# Fitting a minibinder to an archaeal NusA

A methionine on a helix near the target's N-terminus lay at the center of this site, with a tyrosine on the preceding loop and a lysine and a glutamate along the same helix. The target was the probable transcription termination protein NusA from a Candidatus Woesearchaeota archaeon, and the binder was a helical protein of 71 residues. All structures and binding effects described here were computed, not measured.

Target sequence: MSKLKYDSDSMKLITLFESMTGAKVKDCITNEKIIFIIGENDMGKAIGKNGANIKRMENKLRKKVKLVEFSSDVLQFVKNIVYPAEILDVRQENEGIIIHAKDTHARAMLIGRERKNINHLSGIVRRHFDIKEIKVE

Starting binder: MSPEAREDIKLLMRFARRRFPDYGFLRVDIDAFSVDELIDYLARARRRVRRRNPELANALQVIIDALRAAQ

Folding the sequences together gives this model.
């Protein structure tokens, strides 16, 4: 069972976005952009017609907003987070996850400079799932 | 407590009420109590739920910390 820990900023942002959209928000990660993890089947409400809800929230927060659909399947959740990155497959080995990138360029983008992107991905996934590590091939 | 802090506490409490709708103690009227009374009330509630609902206990701790900071 994962243990999700909140902070004050996340709790306030979740409340605001849920009130604006009616979508269930499972988590909020604040970084260079704001990432809302949206409950299954609520992406339409979260996006709004022609992206109106995303645009409203970006204007209010003065930050870019990314919406990611939650999945209880950790492999699908990883796919949702890394979208639209070009991957061939995601699989679980032992307590780790392996992403098979399409090519060397996609691999470099998934890892990012100084492993920034892969560490960020791992941080998000480990908030919800008990996994040891995420690697890119 | 400043009006800004009071609005923050209201947002935090709304988060908890929406996420944990089965816990009636979360419907407390925060305008009816002093900051110290709210801290004590929520701290007691947090101890009661800590084992059964650690996620709620965490949310309550965030609220308690925000109340302490607002004093």
């Amino acid at each position: 069972m994962s243990k999700l820990k909140y902070d004050s900023d996340s709790m306030k942002l979740i409340t605001l976005f849920e009130s604006m959209t009616g979508a269930k928000v499972k988590d909020c990660i604040t970084n260079e952009k704001i990432i809302f993890i949206i409950g299954e089947n609520d992406m339409g409400k979260a996006i709004g017609k022609n992206g109106a809800n995303i645009k409203r929230m970006e204007n209010k927060l003065r930050k870019k907003v990314k919406l990611v659909e939650f999945s209880s399947d950790v492999l699908q959740f990883v796919k949702n987070i890394v979208y639209p990155a070009e991957i061939l497959d995601v699989r679980q080995e032992n307590e780790g996850i392996i992403i098979h990138a399409k090519d060397t360029h996609a691999r470099a983008m998934l890892i990012g400079r100084e492993r920034k992107n892969i560490n960020h991905l791992s941080g998000i996934v480990r908030r919800h799932f008990d996994i040891k590590e995420i690697k890119v091939e | 407590m400043s009006p800004e802090a009071r609005e923050d506490i209201k947002l935090l409490m709304r988060f908890a009420r929406r996420r944990f709708p089965d816990y009636g103690f979360l419907r407390v009227d925060i305008d009816a109590f002093s900051v110290d009374e709210l801290i004590d009330y929520l701290a007691r509630a947090r101890r009661r739920v800590r084992r059964r609902n650690p996620e709620l206990a965490n949310a309550l701790q965030v609220i308690i910390d925000a109340l302490r900071a607002a004093q």

The binder faced the site with its first and third helices. At each step, a script made swaps in the best design so far, called the parent sequence, and the variant was compared with that parent. Swaps always refer to binder residues.

## 1. L11T + R14F + E55S

On the binder's first helix, L11 lay against target K12 and made a backbone hydrogen bond with target T15, which R14 also touched. On the third helix, E55 leaned on target Y6 and hydrogen-bonded to it.

The variant ranked far lower, and the model could not place it reliably. Threonine offers less nonpolar surface than leucine and favors helices less, but any of the swaps could have been responsible.

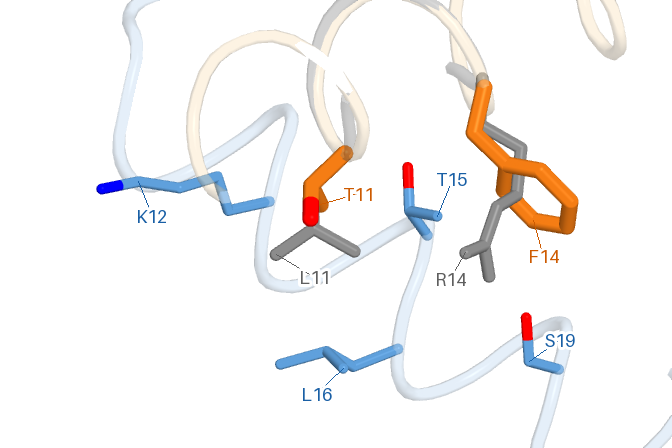
Binder swaps L11T + R14F overlaid on the parent's pose near target K12 and T15, with old side chains gray, new ones orange and target residues blue. Only one of the repeated predictions is pictured each time, with dashes for its possible hydrogen bonds; the text counts only contacts that most of the models share.

## 2. R19H + L42F

Binder R19 reached from the first helix to hydrogen-bond with target Y6 and the backbone of target V25 and K26. L42, on the second helix, had no lasting target contact.

Predicted affinity was lower. H19 kept the bond to target V25, touched target K24 and bonded to target E18, while F42 stayed off the interface. Binder R18 traded its hydrogen bonds with target T15 and S19 for one with target G22, and binder E55 stopped leaning on target Y6. That rearrangement may have been costly, though neither swap could be singled out.

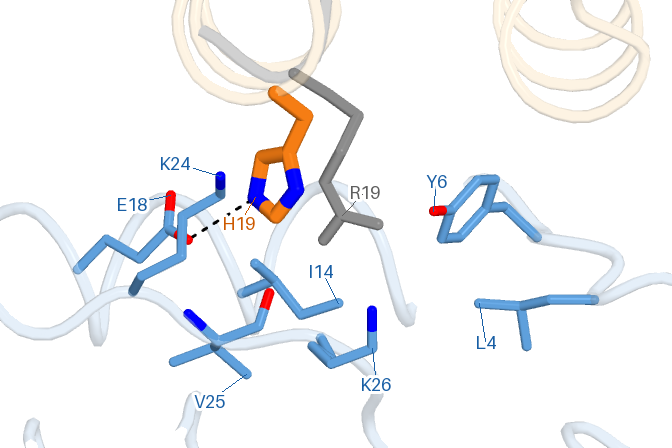
Binder swap R19H among target Y6, E18, K24, V25 and K26.

## 3. D8N + F15L + N58Q

Binder D8 formed a salt bridge with target K12, and F15 rested against target Y6, M11 and I14. On the third helix, N58 touched target K5 and hydrogen-bonded to the backbone of target Y6.

By the model, this variant was far less likely to bind, and no dependable pose emerged. Removing a charge, an aromatic ring and a short amide's spacing together probably disturbed much of the interface.

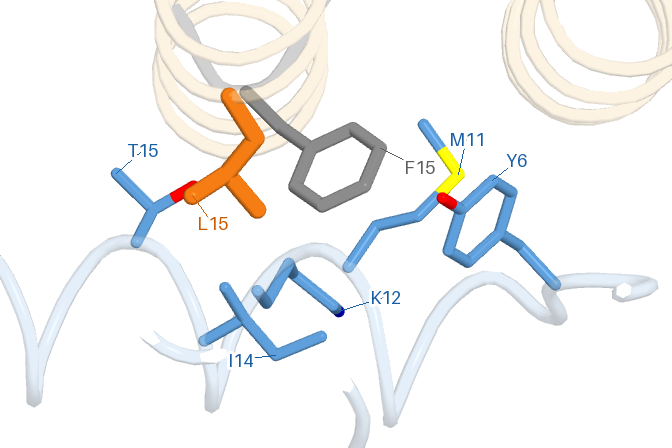
Binder swap F15L overlaid on the parent's pose beside target Y6, M11 and I14.

## 4. D8E + R18S + E55R

Binder D8 paired with target K12, and E55 with target Y6. Binder R18 formed a salt bridge with target E18 and hydrogen bonds with target S19 and the backbone of target T15.

The variant scored below the parent sequence. E8 preserved the salt bridge, and R55 found target S2 and L4, but S18 only grazed target E18. Binder R19 left its bond with target Y6 and paired with target E18. Serine's short reach was a plausible cause of the decline.

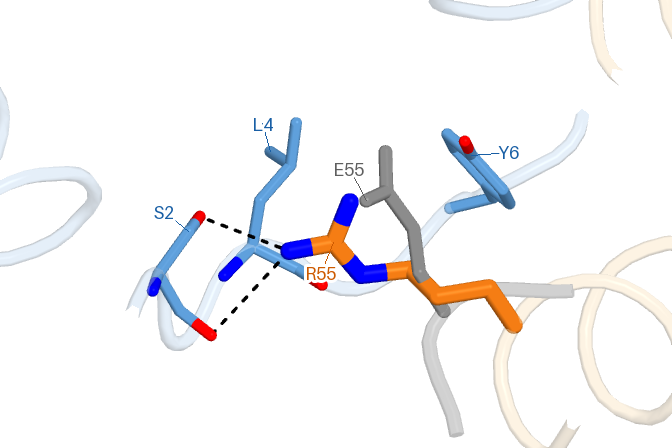
Binder swap E55R beside target S2, L4 and Y6.

## 5. D8A + L12V + R14L

Along the first helix, binder D8 paired with target K12, L12 covered target S8, M11 and K12, and R14 touched target T15.

Predicted affinity was much lower, with no trustworthy placement. Alanine cannot form a salt bridge, and valine is shorter than leucine and less suited to a helix. Either could have mattered, so the result said little about R14L itself.

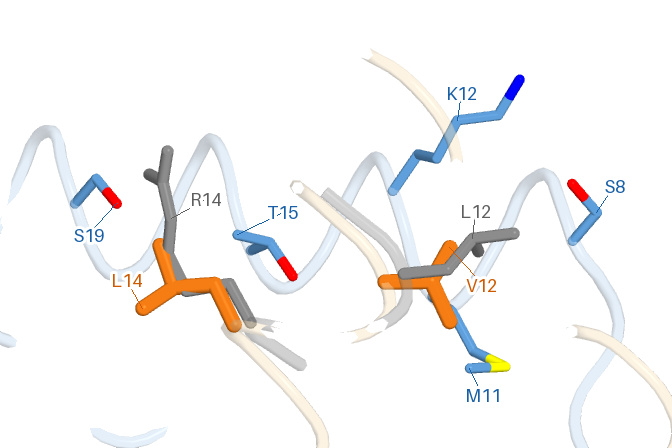
Binder swaps L12V + R14L overlaid on the parent's pose near target S8, M11, K12 and T15.

## 6. L11I + R19H + E55S

Binder L11 contacted target K12 and T15, R19 bonded to target Y6, V25 and K26, and E55 sat against target Y6.

This variant ranked higher and became the parent sequence, carrying all three swaps forward. I11 nestled against target K12 and T15, H19 touched and hydrogen-bonded to target E18, and binder L12 lost contact with target S8. S55 bonded to the backbone of target S2, K3 and L4, including a main-chain bond with S2.

A small hydroxyl side chain plausibly let the target's N-terminal segment lie close. However, E55S and R19H had each appeared in a losing variant, so the credit belonged to the combination.

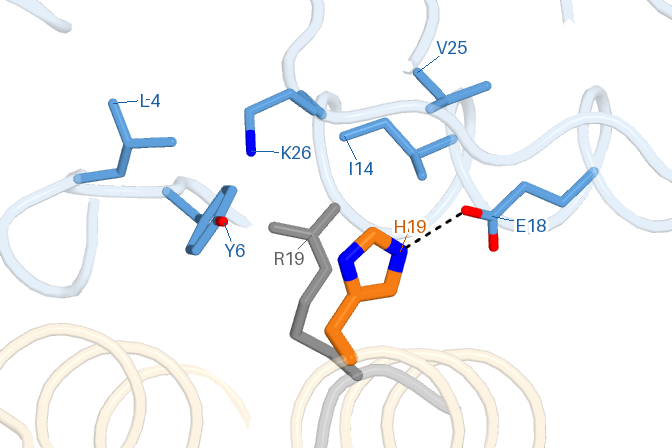
Binder swap R19H with target Y6, E18, V25 and K26.

## 7. F15Y + A59L

Binder F15 lay against target Y6, M11 and I14, while A59 met target M11 from the third helix.

The variant scored far below the parent sequence and had no convincing pose. Both swaps added bulk around the target methionine, and tyrosine also brought a hydroxyl that would need a partner if buried. Crowding was a reasonable explanation.

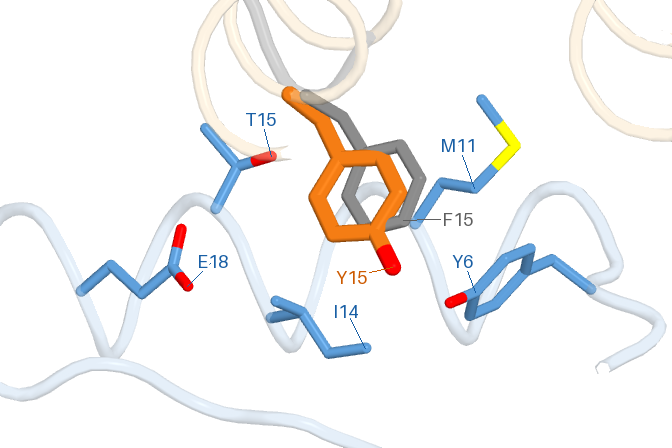
Binder swap F15Y overlaid on the parent's pose near target Y6, M11 and I14.

## 8. R14Y + N58G + V62K

Binder R14 touched target T15, N58 held the target loop at K5 and Y6, and V62 sat against target D7, S8 and M11.

The model found binding far less likely and left the placement uncertain. Glycine removes the amide and tends to loosen a helix, while lysine would bring a long, charged side chain beside target M11. Both were plausible liabilities.

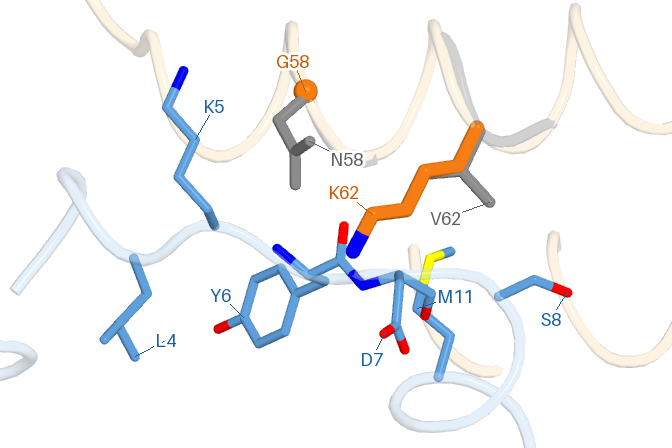
Binder swaps V62K + N58G overlaid on the parent's pose along target K5, Y6, D7, S8 and M11.

## 9. R18A + F20W + S55Y

Binder R18 paired with target E18, the loop residue F20 brushed target Y6, and S55 bonded to the target backbone from S2 to L4.

Predicted affinity was far lower, and the complex could not be modelled with confidence. Alanine ruled out the salt bridge, and a tyrosine ring may have obstructed the backbone that approached the serine.

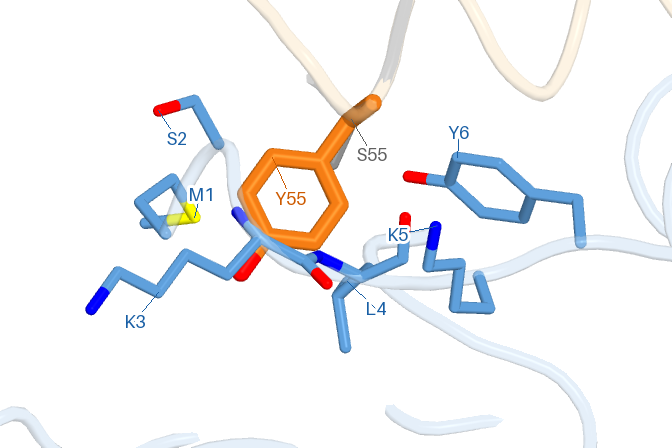
Binder swap S55Y overlaid on the parent's pose beside target S2, K3 and L4.

## 10. R14M + R18K + P54E

Binder R14 rested on target T15, and R18 paired with target E18. P54, early in the third helix, skimmed target S2.

The variant ranked far lower, although it still had a pose. M14 kept the contact with target T15, E54 made only glancing contact with target S2 and K3, and K18 scarcely reached target E18. Positive charge alone had not preserved the salt bridge, suggesting that arginine's reach and broad guanidinium group mattered. Losing the proline may also have contributed.

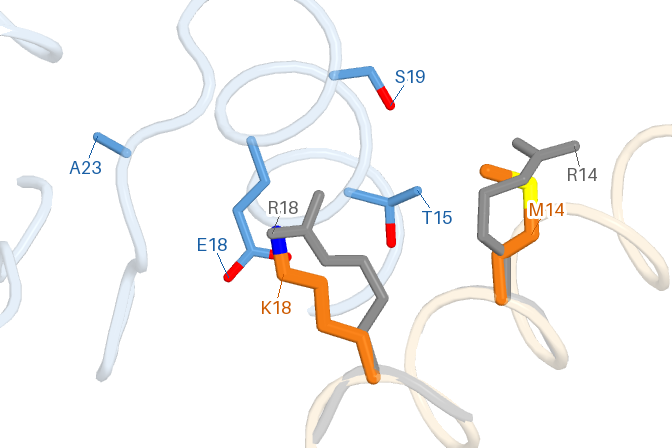
Binder swaps R18K + R14M near target T15, E18 and S19.

## 11. D8N + R18N + A59L

Binder D8 and R18 formed salt bridges with target K12 and E18, respectively, and A59 touched target M11.

The score fell far below the parent's, and no reliable arrangement was found. Neutral asparagines could not replace either charge pair, and leucine may again have crowded the methionine.

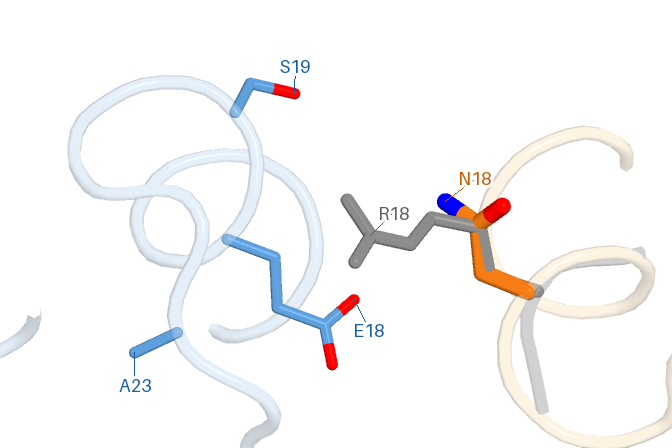
Binder swap R18N overlaid on the parent's pose near target E18 and S19.

## 12. R18M + S55T

Binder R18 paired with target E18, while S55 lay against the target's N-terminal backbone.

By the model, binding was much less likely, with the pose unresolved. Methionine is long but uncharged, and threonine keeps a hydroxyl but adds a methyl group. The missing salt bridge might have been enough, so threonine's own effect remained unknown.

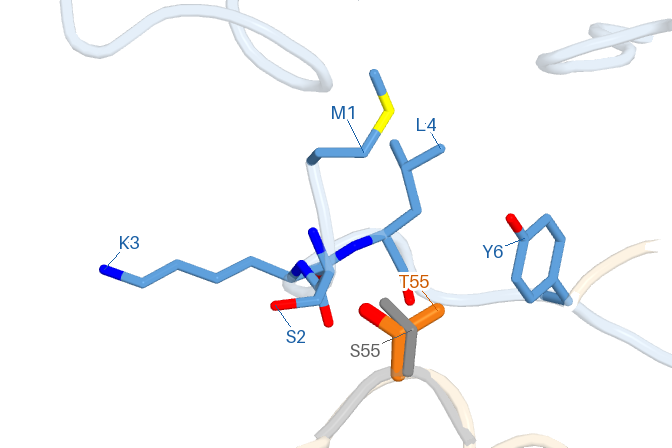
Binder swap S55T overlaid on the parent's pose beside target S2, K3 and L4.

## 13. F15L + P54R

Binder F15 spanned target Y6, M11 and I14, whereas P54 had only a light contact with target S2.

This pair ranked far lower and gave no credible pose. Leucine, though nonpolar, probably could not cover the patch as a flat ring did. Replacing the proline could also have altered the start of the third helix.

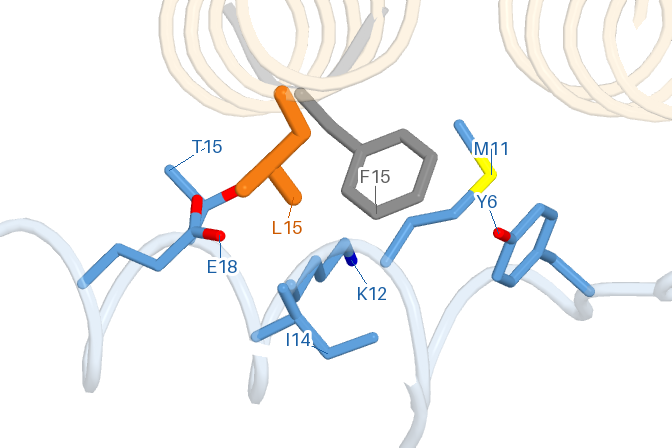
Binder swap F15L overlaid on the parent's pose among target Y6, M11, I14 and T15.

## 14. R18Y + F20Y + V62F

Binder R18 paired with target E18, F20 grazed target Y6, and V62 fitted against target D7, S8 and M11.

Predicted affinity was much lower, and the binder's position was uncertain. The variant gave up a charge pair and put a rigid ring where a compact valine had been, and either change could have upset the fit.

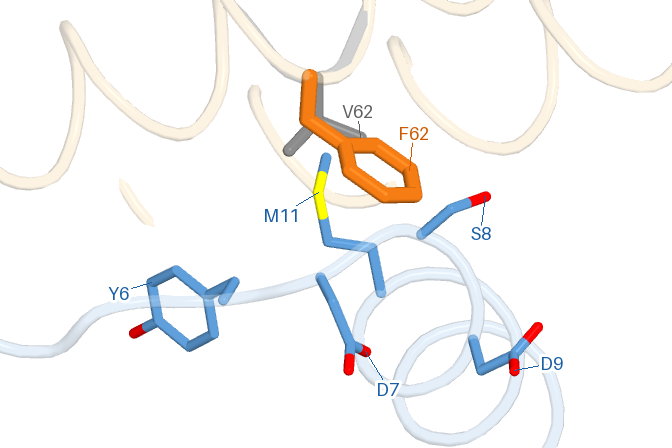
Binder swap V62F overlaid on the parent's pose near target D7, S8 and M11.

## 15. I11W + F15I + V62S

Binder I11 lay on target K12 and T15, while F15 and V62 both touched target M11.

The variant scored far below the parent sequence, without a dependable pose. Isoleucine and serine would cover less of the methionine, and tryptophan may have been too large to sit against the target helix.

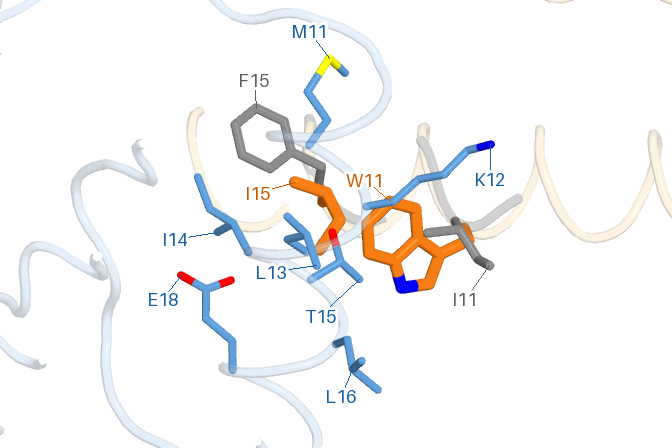
Binder swaps I11W + F15I overlaid on the parent's pose near target M11, K12, I14 and T15.

## 16. I11Q + N53Y + V62W

Binder I11 touched target K12 and T15, the loop residue N53 brushed target S2, and V62 met target D7, S8 and M11.

The ranking was far lower, and the model settled on no clear placement. Glutamine made a nonpolar contact polar, while tryptophan probably demanded more room than the valine's site offered.

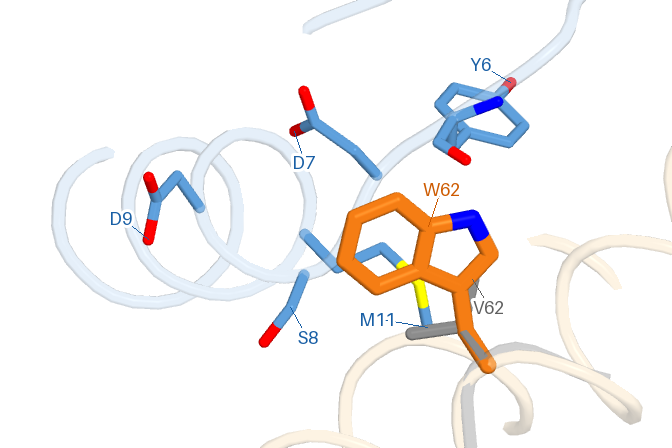
Binder swap V62W overlaid on the parent's pose beside target D7, S8 and M11.

## 17. L12M + V62M

Binder L12 lay against target M11 and K12, and V62 against target D7, S8 and M11.

Predicted affinity was about the same, and the parent sequence was kept. M12 touched target S8 and M11, while binder M62 touched target D7 and M11. Flexible, nonpolar methionines apparently adapted to the space, which suggested that binder position 62 could accept some extra length.

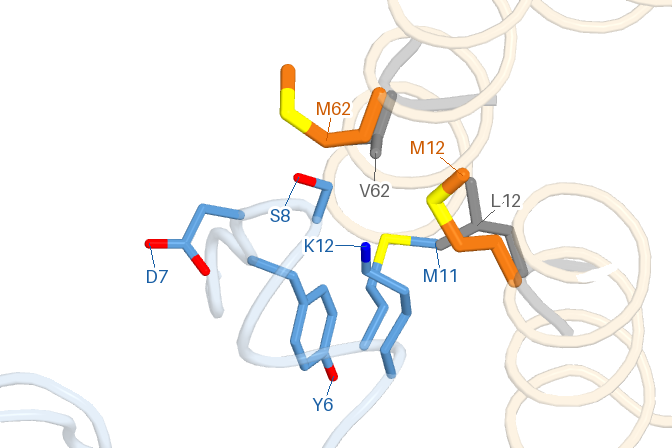
Binder swaps V62M + L12M around target D7, S8, M11 and K12.

## 18. K10D + R14L

On the first helix, binder K10 had no persistent target contact, and R14 rested on target T15.

The variant scored above the parent sequence, and both swaps were kept. L14 still touched target T15, and D10 stayed off the interface. Binder L12 lost contact with target K12, and binder I63 with target M11, so the contacts did not explain the gain. Leucine may have suited the threonine's methyl group, or reduced positive charge may have helped near a lysine-rich target. R14L had also been in the losing variant of step 5, so its benefit alone was unproven.

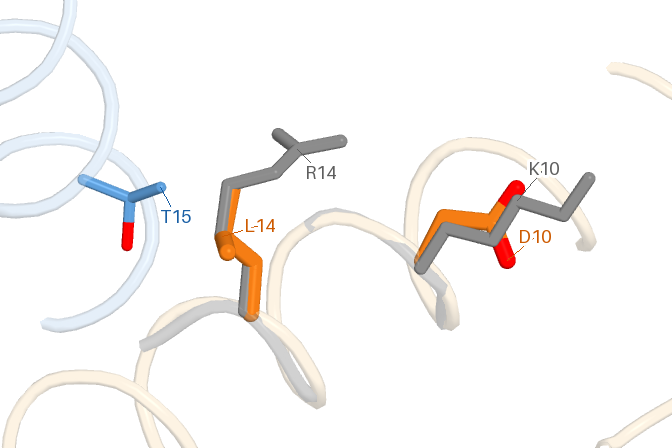
Binder swaps R14L + K10D with target T15.

## The resulting design

The best design came from step 18 and carried K10D + L11I + R14L + R19H + E55S. It ranked far higher than the starting binder, and its interface was predicted with confidence.

Final binder: MSPEAREDIDILMLFARRHFPDYGFLRVDIDAFSVDELIDYLARARRRVRRRNPSLANALQVIIDALRAAQ

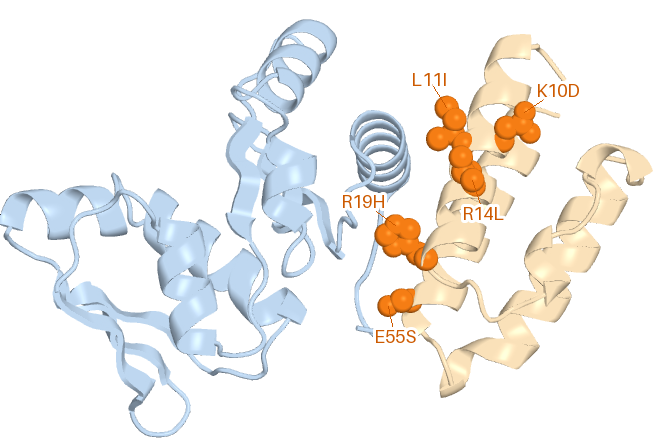
The final complex, with the target pale blue, the binder pale orange and side chains that differ from the start as orange spheres.

## What this target wants from a binder

The predictions favored a close nonpolar fit around target M11, supplied by binder L12, F15, A59 and V62. Phenylalanine at binder position 15 also covered target Y6 and I14, and every variant replacing it fared far worse. Methionines at binder positions 12 and 62 were tolerated together. Nearby, binder I11 and L14 provided aliphatic surface against target T15.

Charge pairs flanked this center. The model favored an acid at binder position 8 facing target K12, and arginine at binder position 18 facing target E18, with binder H19 hydrogen-bonding to the same glutamate. Along the target's N-terminal loop, the favored design used small polar side chains: binder S55 for the backbone from S2 to L4, and N58 for the backbone of Y6.

The predictions argued against removing either salt bridge, replacing binder R18 even with lysine, enlarging binder A59 to leucine, or putting aromatic or polar residues at binder position 62. Because every step combined swaps, these preferences were inferred from recurring patterns, and whether any design really binds remained unknown.